User: The target is a DUF4296 domain-containing protein from unclassified Flavobacteriales, possibly just one domain of it: MFNKFIFILSILLFLSCSSSQNELPEGILTHEELVPVLTDIEIAQGYLKIKSSIDDSLFRSKAFQENHYIYIFKKHNITEEQFNNNIAYYSMYPEEMEKIYNDVIIAISQEQANHH

The starting design is an antibody Fv: VH: EVQLQQFGAELVKPGASVKISCKASGYTFDDGYIDWVKQSHGKSLEWIGDILPVYGWTVYNQKFKGKATLTVDKSSSTAYMELRSLTSEDTAIYYCARSVNPNNKHWGQGTSVTVSS VL: DIVMTQSPSSLSVSAGEKVTMSCKSSQSLYDDDDNNNEVAWYQQKPGQPPKLLISGNSKRASGVPDRFTGSGSGTDFTLTISSVQAEDLAVYYCQNLDRVPATFGAGTKLELK

The two are predicted to dock like this:
Amino acid sequence: MFNKFIFILSILLFLSCSSSQNELPEGILTHEELVPVLTDIEIAQGYLKIKSSIDDSLFRSKAFQENHYIYIFKKHNITEEQFNNNIAYYSMYPEEMEKIYNDVIIAISQEQANHH
Amino acid sequence: EVQLQQFGAELVKPGASVKISCKASGYTFDDGYIDWVKQSHGKSLEWIGDILPVYGWTVYNQKFKGKATLTVDKSSSTAYMELRSLTSEDTAIYYCARSVNPNNKHWGQGTSVTVSS
Amino acid sequence: DIVMTQSPSSLSVSAGEKVTMSCKSSQSLYDDDDNNNEVAWYQQKPGQPPKLLISGNSKRASGVPDRFTGSGSGTDFTLTISSVQAEDLAVYYCQNLDRVPATFGAGTKLELK
Repeated sequence: MFNKFIFILSILLFLSCSSSQNELPEGILTHEELVPVLTDIEIAQGYLKIKSSIDDSLFRSKAFQENHYIYIFKKHNITEEQFNNNIAYYSMYPEEMEKIYNDVIIAISQEQANHH
Repeated sequence: EVQLQQFGAELVKPGASVKISCKASGYTFDDGYIDWVKQSHGKSLEWIGDILPVYGWTVYNQKFKGKATLTVDKSSSTAYMELRSLTSEDTAIYYCARSVNPNNKHWGQGTSVTVSS
Repeated sequence: DIVMTQSPSSLSVSAGEKVTMSCKSSQSLYDDDDNNNEVAWYQQKPGQPPKLLISGNSKRASGVPDRFTGSGSGTDFTLTISSVQAEDLAVYYCQNLDRVPATFGAGTKLELK
């Protein structure tokens, strides 16, 4: 009884938040805004992974890796805290997160086509 | 060690474009980003934007969007800034500067751009 | 845009004096505890490019003498020269490194009496 009642109330609150998805919480990026951020994150992660396999000591350093992410956050005018809050938010909506990452994959493929 | 070579002067006509260069040496060009900074005579410094050569990514001051275009040629370790539709307000010294982290910033000597009819 | 307001616009001092100059941001530049990207200070002598003095509010760049000290947080930042020397005569600029655009202050000109 109690768990079902709380579960139903929680579902209704999320459905209400979902119906106001065009009015996202403050600091939460839209799908269109988050895709470019995640695209840049994935590109940097791929580069850093390759470089750390070639030169482990330099590219494993926290400071070196942070400079790449600091630039991305500057580029998109967001903070690391805001980014982490967006990941936490969208992790509660796996269907939306899947749609976002599908568009990230498309965006990465377009970037490769433009640069060979 | 780290050097950013800029040519000293460009004289250009109103309405034209100019592309100024910043040749980097003494470090791995993909490591860090390059800022561009404007200084009009007797005035403060204005940040134009920067470019991260490893990814070719740019960040612009909105004031300079449409005025400045930042590019790199990784094969020659050279950064470029193109200024378009020049007016007398574009007359200034333009610096490039390289940053790896906040504590490590090296400046070029600047290129003086003079726009006159 | 974050406005960086420097004061005073100029200082005239005798050699050996202590100098303090101010830089105030229009918004708090406070960040997480380990971030060194809030404010930078530059020295610019006539005919020369700017030279980095201080980053992360208080961290001296390589080769910068101990007499240069940066401090502050939030909206209020200071550069202190503990004993001014003749070679310190320059314009000093602060820069916001926290937000785009990375705006500069108007500068504080240091002159020797």

How does it sit on the target?

Expert: It rests against a largely helical surface, mainly through CDR-H2. All structures and shifts in binding here come from computation, not experiment. Numbering is sequential along each chain; antibody residues carry VH or VL, and the rest are the target's.

VH Y33, VH D50, VH L52, VH W57 and VH V59 surround the target's Y71, and VH D50 also forms a salt bridge with K74. VH Y55 lies against I43, A44, Y47 and H68. At the edges, VH D31 meets F64 and VL V100 meets K74.

User: What happens with VH W57M and VH V100S?

Expert: The pair is predicted to diminish binding sharply. VH W57 covers D40, I43, Y71, I72 and K75, while VH V100 has a backbone hydrogen bond with N67. The new design cannot be placed reliably. Methionine may be too narrow to replace the indole, though either replacement could be responsible.

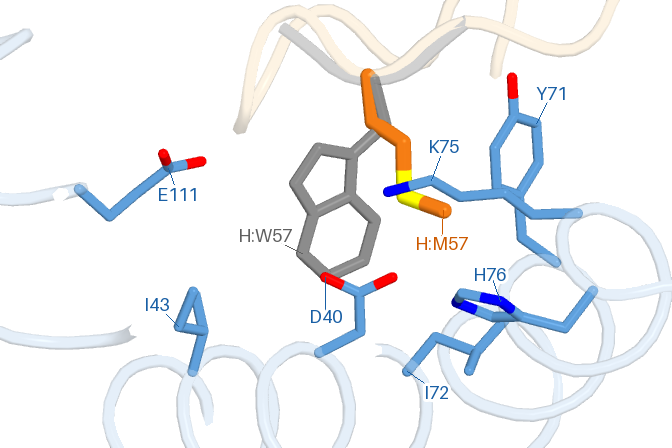
VH W57M overlaid on the earlier pose near D40, I43, Y71, I72 and K75, with the old side chain gray, the new one orange and target residues blue. The close-ups each come from a single predicted structure, whose polar contacts are dashed; the text counts only contacts that most of the models share.

User: And VH D50V with VH Y55I?

Expert: This design is predicted to bind far more weakly. Its position is uncertain, but valine cannot reproduce the salt bridge from VH D50 to K74, and isoleucine lacks the hydroxyl of VH Y55, which hydrogen-bonds to H68. The starting design remains the current lead.

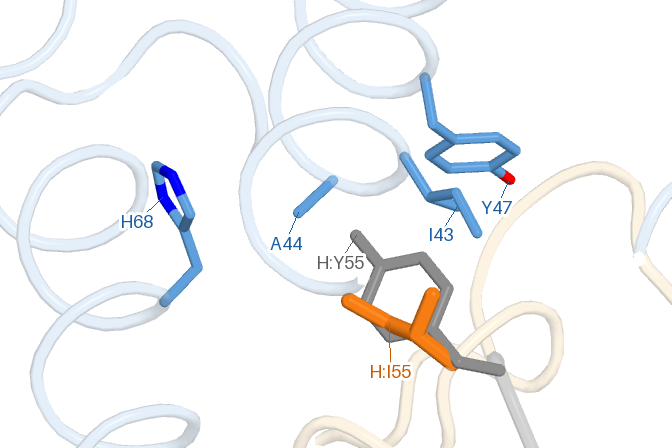
VH Y55I beside I43, A44, Y47 and H68.

User: How about VH L52I and VH Y55V?

Expert: Together they are predicted to be highly damaging, and no dependable complex emerges. Isoleucine changes the shape presented to Y71, and valine is probably too short to span I43, A44, Y47 and H68 as tyrosine does.

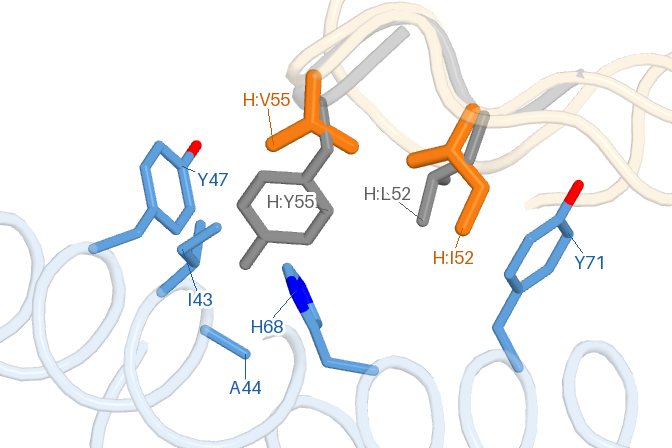
VH Y55V and VH L52I overlaid on the earlier pose near Y47, H68 and Y71.

User: What of VH D50L, VH T58D and VH V100H?

Expert: They are predicted to diminish binding greatly. VH T58 only grazes Y71 and K75, and VH V100 sits at N67, whereas VH D50 hydrogen-bonds to Y71 and pairs with K74. Losing that carboxylate is a plausible cause, but the new arrangement is unresolved.

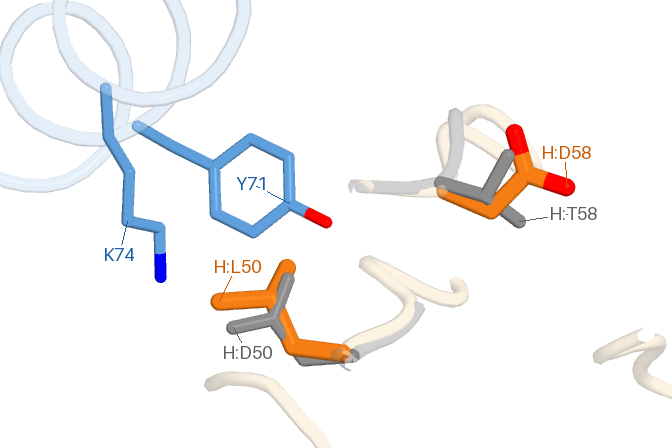
VH D50L and VH T58D overlaid on the earlier pose near Y71 and K74.

User: Suppose the replacements are VH Y33R, VH L52I and VH W57Y.

Expert: The result is predicted to bind much more weakly, with no trustworthy placement. All three original residues touch Y71. Arginine may bring positive charge too near K74, and tyrosine offers less surface than tryptophan.

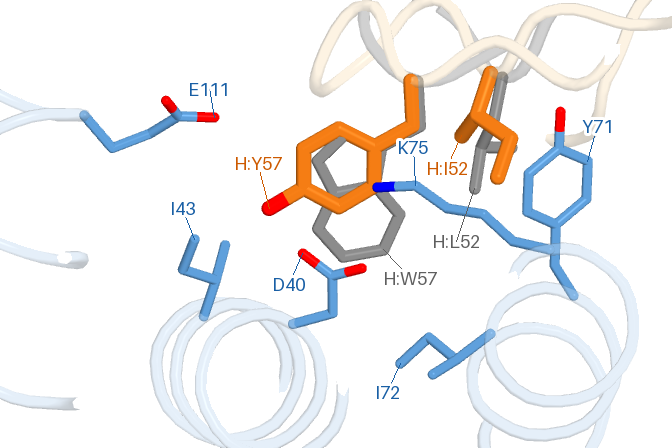
VH W57Y and VH L52I overlaid on the earlier pose near I43, Y71, I72 and K75.

User: What about VH V54N plus VH V100Q?

Expert: That combination is predicted to be severely damaging. VH V54 gives Y47 a nonpolar neighbor, which asparagine would make polar, and glutamine adds another amide near N67. Without a settled structure, their effects cannot be separated.

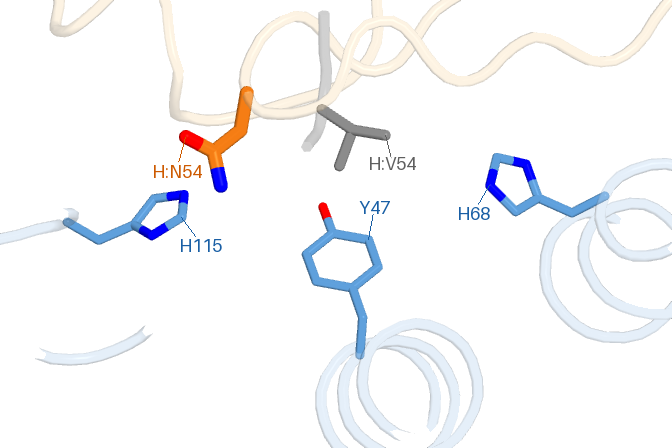
VH V54N with Y47, H68 and H115.

User: And VH L52T with VH V54I?

Expert: These are predicted to diminish binding steeply, and the binding geometry becomes unclear. Threonine offers Y71 less hydrophobic surface than leucine, while isoleucine adds bulk against Y47. Either might disturb the fit of CDR-H2.

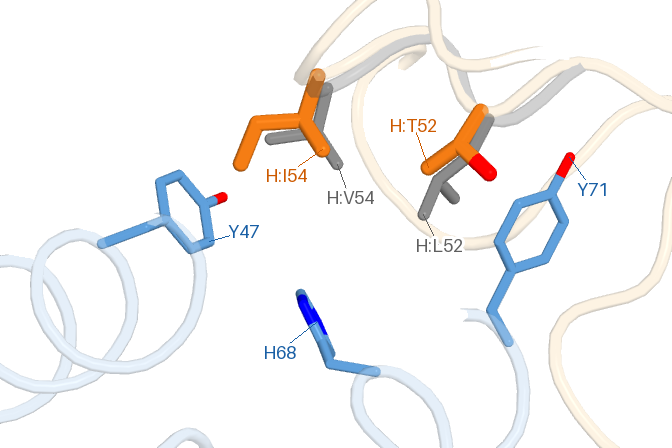
VH V54I and VH L52T overlaid on the earlier pose near Y47, H68 and Y71.

User: How do VH L52V and VL D32R fare?

Expert: The design is predicted to bind more weakly. Valine still touches Y71, and neither VL D32 nor its replacement holds a steady contact. VL V100 gains a backbone hydrogen bond with N77, but VH D50 and VH W57 lose theirs with Y71, and VH Y55 loses its hydrogen bond to H68. The smaller side chain may let the loop shift.

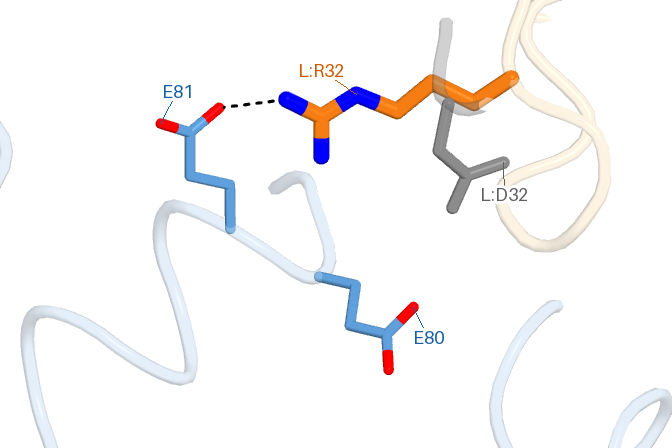
VL D32R with E80 and E81.

User: What do VH W57L and VH N101I do?

Expert: They are predicted to be very damaging, leaving no reliable model of the complex. VH N101 only brushes N67, so suspicion falls more on leucine, which is hydrophobic but lacks tryptophan's broad, flat face.

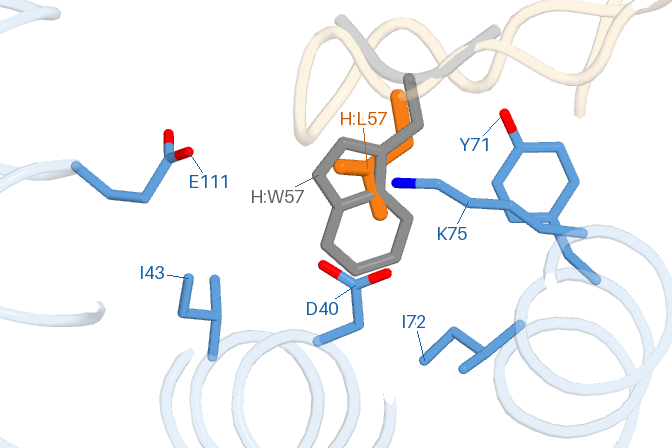
VH W57L beside D40, I43, Y71, I72 and K75.

User: And VH W57F, VH V59L and VL D32T?

Expert: This set is predicted to diminish binding, and its placement is doubtful. Phenylalanine is aromatic but smaller than VH W57, and leucine enlarges the side chain against Y71 and K75. VL D32 has no lasting contact to lose, so the VH replacements are likelier causes.

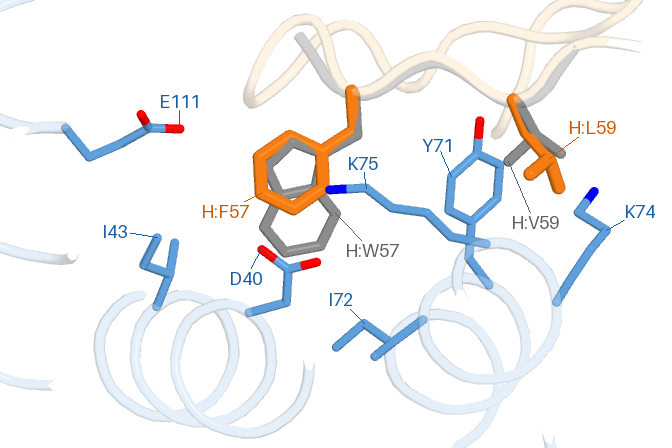
VH W57F and VH V59L overlaid on the earlier pose near Y71, I72, K74 and K75.

User: What follows from VH D30F, VH Y55D and VH V100T?

Expert: The design is predicted to bind far more weakly and finds no clear position. VH D30 only skims Y47, and threonine resembles the valine at N67 in shape. Aspartate in place of VH Y55 looks most disruptive, bringing a charge toward nonpolar I43 and A44.

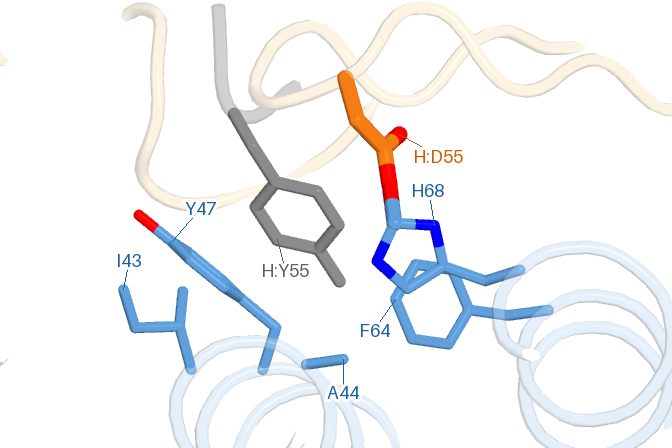
VH Y55D among I43, A44, Y47, F64 and H68.

User: How about VH L52Y, VH W57F and VL N37S?

Expert: They are predicted to be strongly damaging. VL N37 has no stable target contact, but both VH replacements reshape the surface around Y71. The complex is too uncertain to show whether the added ring, the smaller ring or both are at fault.

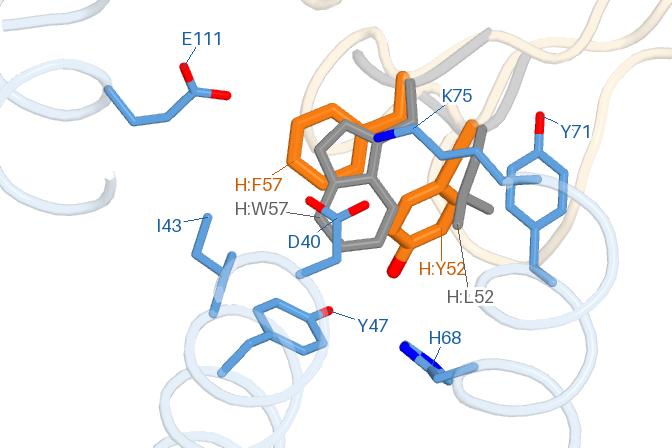
VH W57F and VH L52Y overlaid on the earlier pose near I43, H68, Y71 and K75.

User: What about VH I51M and VL N37Y?

Expert: The pair is predicted to be tolerated, with binding essentially unchanged. Methionine only grazes Y71, as isoleucine does, and neither VL residue engages the target consistently. The starting design stays the current lead.

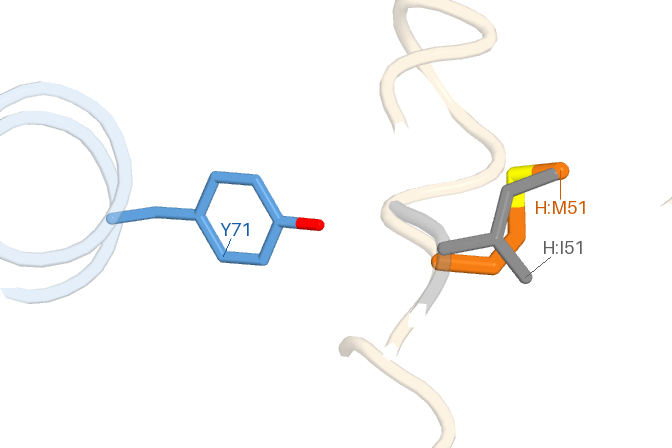
VH I51M near Y71.

User: And VH Y33F, VH D50H and VH L52Y?

Expert: These are predicted to diminish binding drastically, with no credible arrangement. All three positions border Y71, where extra rings could cause crowding, and histidine removes the negative charge paired with K74.

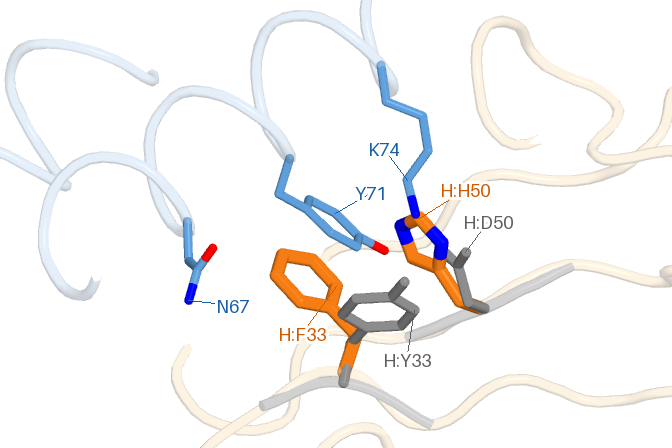
VH Y33F and VH D50H overlaid on the earlier pose near N67, Y71 and K74.

User: What happens with VH Y33E and VL A102Y?

Expert: The pair is predicted to boost binding. Glutamate keeps the contact with Y71 and adds a salt bridge to K74. VL Y102 reaches K74 too, where alanine has no steady contact. VH V59 also gains contact with K74 and a backbone hydrogen bond with Y71.

Lysine has a charged tip on a hydrocarbon stem, so an acid and a ring plausibly suit it together, though their shares are unknown. Both replacements carry forward in the current lead.

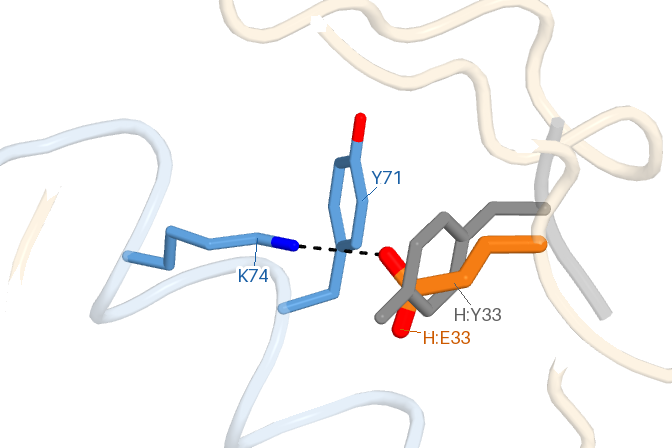
VH Y33E beside Y71 and K74.

User: From there, what do VH E33D, VL D33T and VL Y102N do?

Expert: This design is predicted to bind more weakly than the current lead. VH D33 still touches Y71 but loses the salt bridge, probably because it is shorter. VL N102 trades the ring's contact with K74 for a hydrogen bond, and VH W47 now meets that lysine. VL T33 touches E80 without the repulsion of VL D33, but VL D32 comes close to the like-charged E81. None of these replacements is kept.

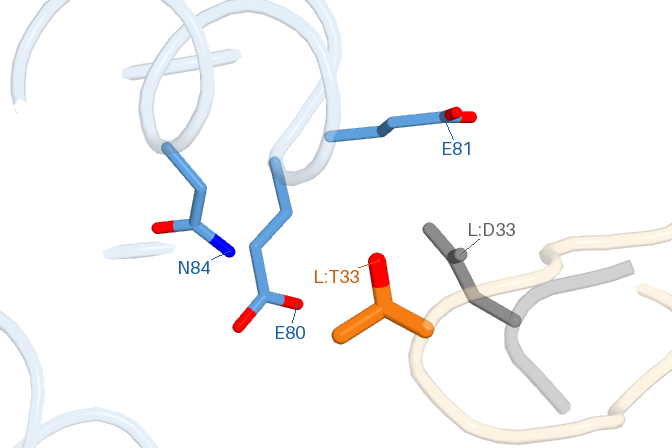
VL D33T with E80, E81 and N84.

User: And VH L52F, VH V100L and VL D32K?

Expert: This design is predicted to bind far more tightly, and it becomes the current lead. Where VH L52 meets only Y71, phenylalanine also reaches N67 and H68. VH L100 keeps the backbone hydrogen bond with N67, and VL K32, like the aspartate, has no steady contact. Elsewhere, VH T28 and VH D31 gain contact with L58, VH D30 hydrogen-bonds to Y47, and VL D33 is no longer close to E80.

Better filling beside Y71 is a reasonable explanation, but no design isolates it. Both designs with the similar VH Y52 fare badly, perhaps because of its hydroxyl or their other replacements.

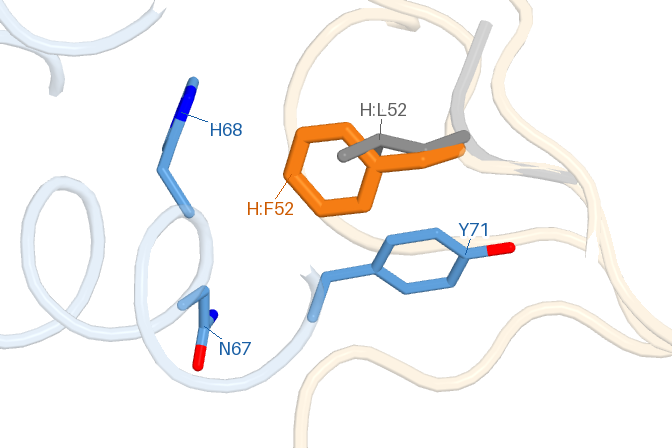
VH L52F against N67, H68 and Y71.

User: Which design is best overall?

Expert: The one combining VH Y33E, VH L52F, VH V100L, VL D32K and VL A102Y. It is predicted to bind far more tightly than the start, with a confidently modelled interface.

Its sequence is: VH: EVQLQQFGAELVKPGASVKISCKASGYTFDDGEIDWVKQSHGKSLEWIGDIFPVYGWTVYNQKFKGKATLTVDKSSSTAYMELRSLTSEDTAIYYCARSLNPNNKHWGQGTSVTVSS VL: DIVMTQSPSSLSVSAGEKVTMSCKSSQSLYDKDDNNNEVAWYQQKPGQPPKLLISGNSKRASGVPDRFTGSGSGTDFTLTISSVQAEDLAVYYCQNLDRVPYTFGAGTKLELK

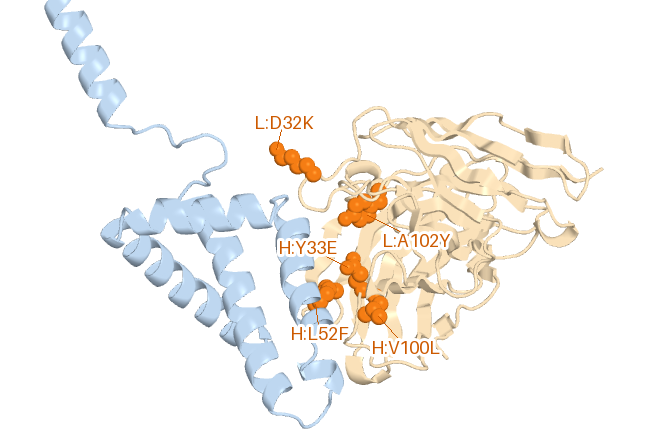
The final complex, with the target pale blue, the binder pale orange and side chains that differ from the start as orange spheres.

User: What does this target want from a binder?

Expert: The predictions favor close packing around Y71 and negative charge beside K74. That means phenylalanine at VH 52, tryptophan at VH 57 and valine at VH 59 around the target's ring, with aspartate at VH 50 and the longer glutamate at VH 33 pairing with the lysine. Tyrosine at VL 102 lies against that same lysine.

Tyrosine at VH 55 covers I43, A44 and Y47 and hydrogen-bonds to H68, with valine at VH 54 alongside. CDR-H1 extends the interface to L58 and F64. Leucine fits at VH 100, though its bond with N67 involves backbone and says little about side-chain preference.

The predictions argue against shrinking VH W57 or VH Y55, removing the charge of VH D50, shortening VH E33, or placing beta-branched residues at VH 52. Acids in CDR-L1 deserve caution too, since VL D33 still lies near E81. Because every design changes several residues at once, each single-position preference remains an inference.